The target is a DUF3194 domain-containing protein from Pyrobaculum, and the sequence used here may be just one domain of it. The binding site spans one face of a helix and the neighbouring β-strand.

Target sequence: MRLTRSLHGLREGRRLREGDSLDEAEYISSQVVKYLEKKLGETAKHILVTVTYTEDGVEVEVDVDASVLVDDAYLQKVVDEAAELGVCLADLIKEKGWPLAENDSEVCWKS

The starting design is a 92-residue minibinder: PSEYVEVKVEGNVITLILKKGYTSDDIKEALREVFIKKPFKGPLRLILISEDENGNLVVRNVPVRLEGPVYYFINPDEPNKRFAIRRIEKEQ

Every structure and binding effect here is a model prediction, not an experimental finding. Each round makes substitutions in the template, meaning the best binder so far. At the outset, the binder's fourth strand pairs with the target's strand through backbone hydrogen bonds, while its earlier strands meet the helix.

## Round 1: I74P

The binder's Ile74 sits in a loop against target His46. What does I74P do?

Result: A large predicted gain, and I74P enters the template. Pro74 has no lasting target contact, but binder Val62 now meets target Leu48, and binder Arg65 hydrogen-bonds to the backbone of target Gly41. Proline restricts the backbone, so it may help by shaping the loop.

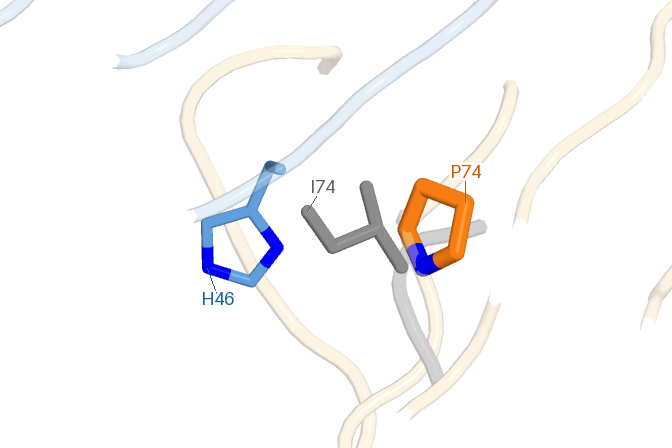
I74P near target His46, with the old side chain in gray, the new one in orange and the target in blue. Each close-up shows one of several predicted models, with close polar atoms joined by dashes; the text counts only contacts that most of the models share.

## Round 2: R45K, R82I, I85F

Binder Arg45 touches target Val33 and forms a salt bridge with Glu37. Binder Arg82 hydrogen-bonds to target His46, close to the like-charged Arg2, while binder Ile85 has no regular partner. How do R45K, R82I and I85F fare together?

Result: Predicted binding is much weaker, so the template stays. No reliable binding arrangement emerges, and the cause cannot be traced to one substitution.

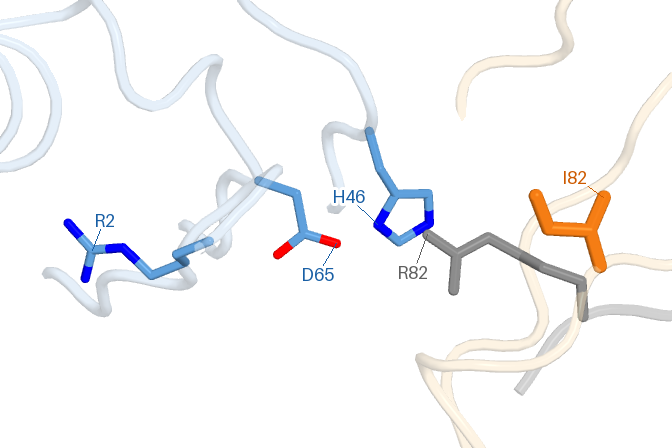
R82I with target Arg2, His46 and Asp65.

## Round 3: D77E

The binder's loop residue Asp77 makes no lasting target contact. Does lengthening it with D77E matter?

Result: The modelled interaction gets much weaker, and the change is dropped. Glu77 finds no partner either, and binder Val62 and Arg65 lose the contacts gained in round 1. Nothing local explains such a large effect.

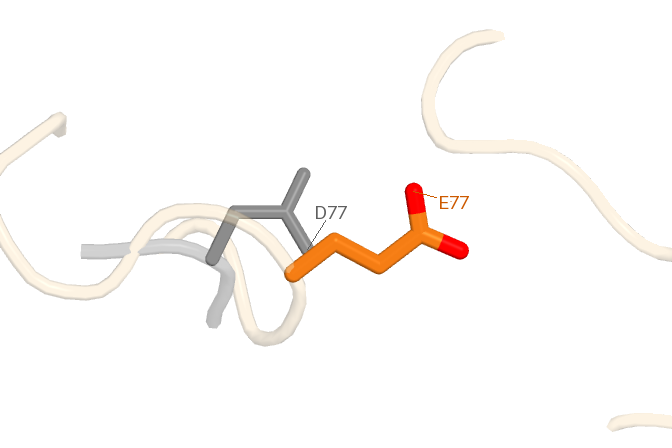
A close view of D77E.

## Round 4: N56S, N80E

Binder Asn56, on the fourth strand, rests against target Tyr53 and Thr54. In a binder loop, Asn80 hydrogen-bonds to target Arg2. What happens with N56S and N80E?

Result: A predicted loss, and neither is kept. The smaller Ser56 retains only target Thr54, and Glu80 forms no steady bond to target Arg2 despite its opposite charge. Either change could be responsible.

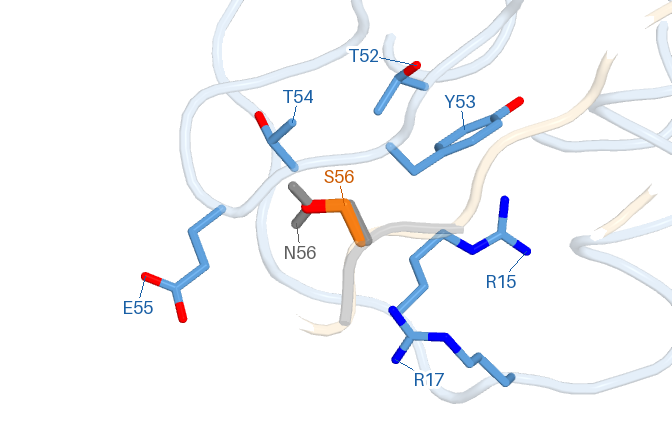
N56S beside target Thr52, Tyr53 and Thr54.

## Round 5: E51I, N56S, R82K

Binder Glu51, on the third strand, grazes target Arg17. Binder Asn56 contacts target Tyr53 and Thr54, and binder Arg82 contacts target His46. What comes of E51I, N56S and R82K?

Result: The combination is predicted to diminish binding and is set aside. Ile51 and Lys82 have no lasting partners, and Ser56 only brushes the target strand. N56S is shared with round 4, which makes it a suspect without proving the case.

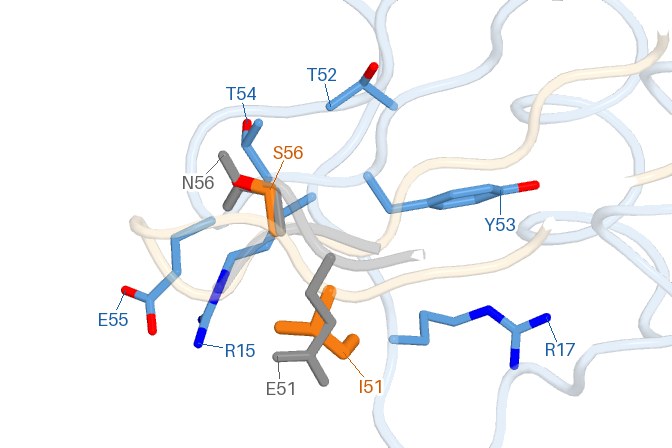
N56S and E51I near target Arg17, Tyr53 and Thr54.

## Round 6: V58Y

Binder Val58 lies on the pairing strand against target Thr52. How does the aromatic ring of V58Y fare here?

Result: A large predicted loss leaves the template unchanged. The binder has no convincing placement. Tyrosine may be too bulky here, and it lacks valine's β-branching, which favors strands.

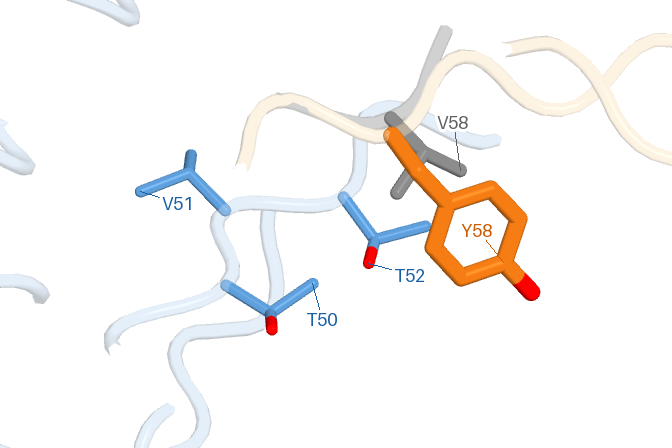
V58Y opposite target Thr50, Val51 and Thr52.

## Round 7: N56R, N61S

Binder Asn56 touches target Tyr53 and Thr54. Binder Asn61 hydrogen-bonds to target Ser29 and Ser30, touches Val33 and pairs with the backbone of Val49. What do N56R and N61S do?

Result: Predicted binding is far weaker, and both are discarded. The binder shifts, with Arg56 just grazing target Thr52 and Ser61 grazing target Ile47. Serine may be too short to link helix and strand as asparagine does, though N56R could also contribute.

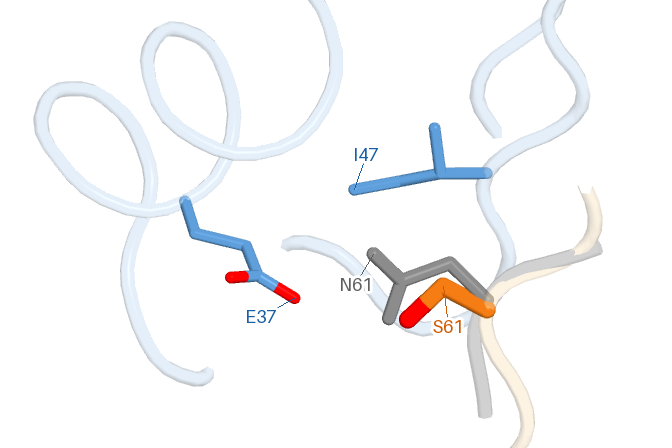
N61S with target Glu37 and Ile47, the two designs superimposed.

## Round 8: N54K, V59L, D77E

The binder's loop residues Asn54 and Asp77 have no regular partners. Its Val59 touches target Ala25 and pairs with the backbone of Val51. What follows from N54K, V59L and D77E?

Result: The modelled interaction gets stronger, and all three join the template. Leu59 keeps valine's contacts and also reaches target Glu26, while Lys54 and Glu77 remain without partners. Leucine's extra reach is a plausible cause, but it is not tested alone. D77E was a large predicted loss by itself, so context seems to matter.

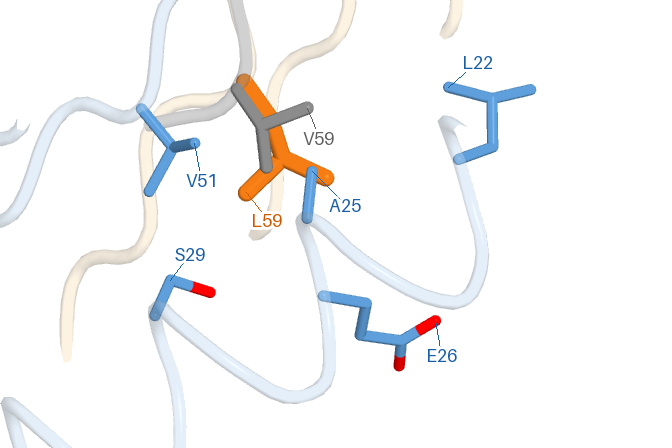
V59L among target Leu22, Ala25, Glu26, Ser29 and Val51.

## Round 9: R82K

Binder Arg82 still leans on target His46 and hydrogen-bonds to it. What does R82K do on its own?

Result: Predicted binding is essentially unchanged, and the template keeps arginine. Lys82 touches target His46 without the hydrogen bond, suggesting that the bond contributes little.

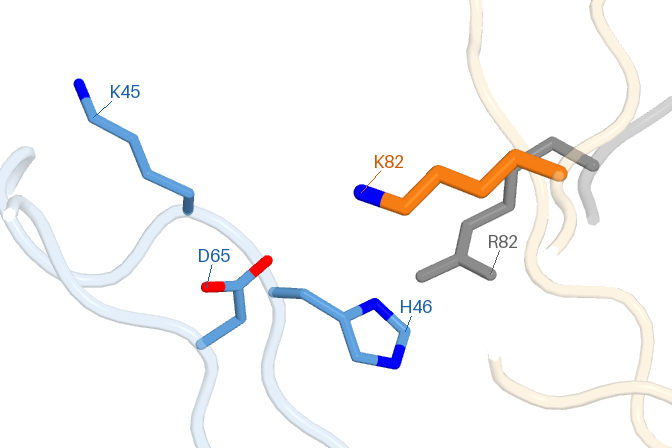
R82K near target Lys45, His46 and Asp65.

## Round 10: I49R, R82W

Binder Ile49, on the third strand, sits against target Leu22, and binder Arg82 against target His46. How do I49R and R82W perform?

Result: The pair is predicted to diminish binding sharply and is dropped. No dependable complex emerges. A charged arginine probably suits target Leu22 poorly, although the bulky tryptophan may also interfere.

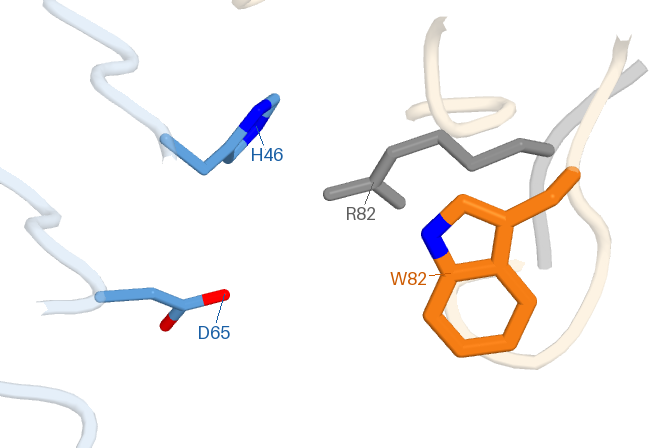
R82W with target His46 and Asp65, the two designs superimposed.

## Round 11: V58I

Binder Val58 contacts target Thr52. What does one extra carbon, through V58I, change?

Result: Predicted binding holds about level, so valine stays. Ile58 lightly touches target Thr50, Val51 and Thr52. Together with round 6, this suggests a preference for compact, β-branched side chains.

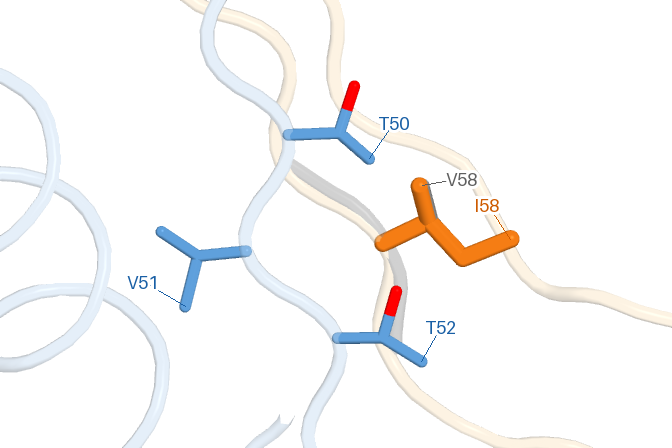
V58I opposite target Thr50, Val51 and Thr52.

## Round 12: R60N, N61V

Binder Arg60 lies across target Leu48 and Thr50, while binder Asn61 bonds to target Ser29, Ser30 and the Val49 backbone. What is the effect of R60N and N61V?

Result: A large predicted loss, and neither carries forward. The binder's placement becomes uncertain. Valine's side chain cannot hydrogen-bond to the target serines, and Asn60 has less reach than arginine, so both may contribute.

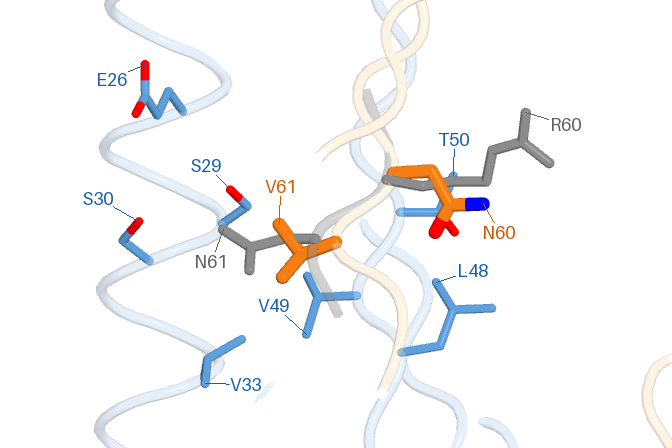
N61V and R60N with target Ser29, Ser30, Leu48 and Thr50, the two designs superimposed.

## Round 13: E78D, R82E

In the binder's loops, Glu78 has no lasting partner and Arg82 hydrogen-bonds to target His46. What happens with E78D and the charge reversal R82E?

Result: The pair is predicted to boost binding and enters the template. Neither new residue holds a steady target contact. Elsewhere, binder Lys8 regains a salt bridge and Thr15 a hydrogen bond to target Glu26, and binder Arg45 bonds to the backbone of target Ile47. Binder Asn61 loses its bond to target Ser30. The benefit appears indirect and cannot be assigned to either substitution.

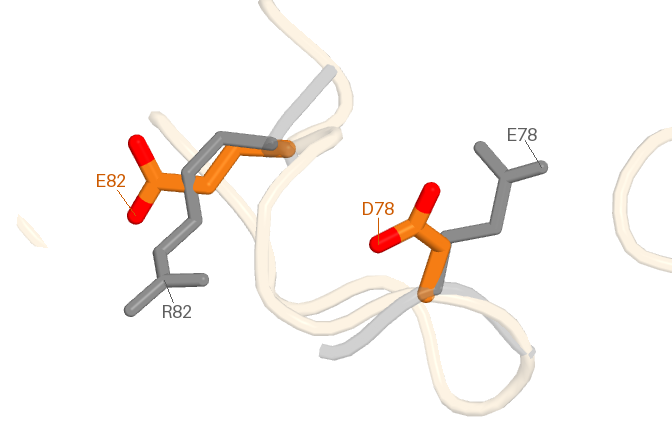
R82E and E78D, with the two designs superimposed.

## Round 14: I47S, I49N

On the binder's third strand, Ile47 touches target Glu26, and Ile49 touches target Leu22 and Glu26. How do the polar substitutions I47S and I49N fare?

Result: The modelled interaction gets far weaker, so both isoleucines stay. The binder sits differently, and neither new residue engages the target. The pair likely removes a hydrophobic surface that cradles the helix.

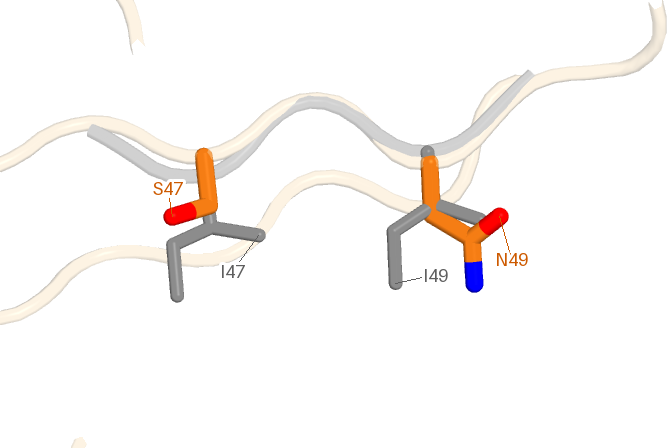
I47S and I49N, with the two designs superimposed.

## Round 15: R45E, R60K

Binder Arg45 touches target Val33 and bonds to the backbone of Ile47, while binder Arg60 rests on target Thr50. What do R45E and R60K bring?

Result: Predicted binding is much weaker, and both are rejected. The binder moves, leaving Glu45 and Lys60 without regular partners. Glutamate cannot donate arginine's hydrogen bond, but lysine also failed to sustain the design in round 2, so charge alone may not explain it. R60K could share the blame.

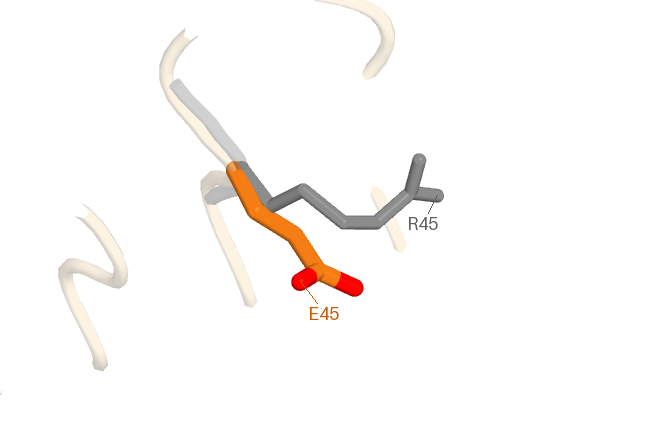
R45E, with the two designs superimposed.

## Round 16: L57V, V62F

Binder Leu57 touches target Leu22 and Tyr53 and pairs with the Tyr53 backbone. Binder Val62 meets target Leu48. What do L57V and V62F change?

Result: Predicted binding stays about the same, and the template stands. Val57 keeps the backbone pairing but now touches target Leu16, while Phe62 still meets target Leu48. Both positions seem to accept other hydrophobic residues, unless the effects cancel.

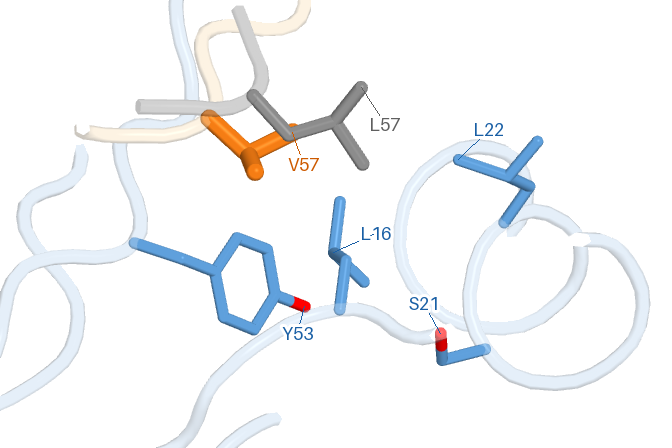
L57V among target Leu16, Ser21, Leu22 and Tyr53.

## What this target wants

The best design comes from round 13 and carries N54K, V59L, I74P, D77E, E78D and R82E. Its interface is modelled with confidence, and its predicted binding is far stronger than that of the starting design.

Final sequence: PSEYVEVKVEGNVITLILKKGYTSDDIKEALREVFIKKPFKGPLRLILISEDEKGNLVLRNVPVRLEGPVYYFPNPEDPNKEFAIRRIEKEQ

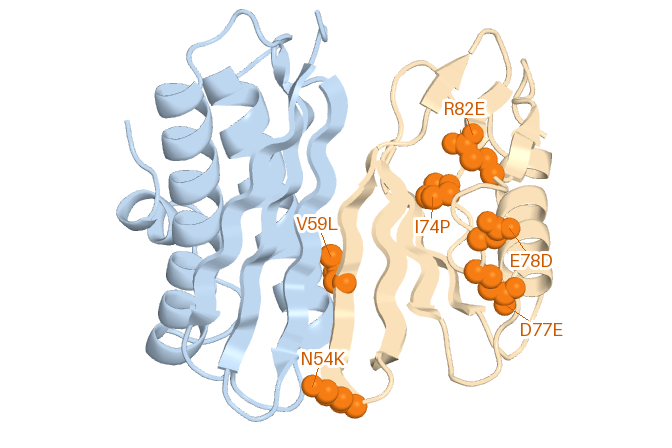
The final complex, with the target pale blue, the binder pale orange and the changed side chains as orange spheres.

The predictions favor a paired strand, with binder residues 57, 59 and 61 bonding to the backbones of target Tyr53, Val51 and Val49. Along that binder strand, they favor hydrophobic residues at 57, 59 and 62, valine or isoleucine at 58, and asparagine at 61 to reach target Ser29. Binder Asn56, Arg60 and Arg45 look worth keeping, although each was only replaced alongside other changes.

Against the helix, the favored design uses hydrophobic Ile47 and Ile49 to cover target Leu22 and Glu26, with binder Lys8 and Thr15 as polar partners for Glu26. In the binder's loops, proline at 74 is the clearest single predicted gain, and position 82 need not touch the target.

The predictions argue against tyrosine at binder position 58, and against combinations that put polar or charged residues at 47 and 49 or remove Asn61.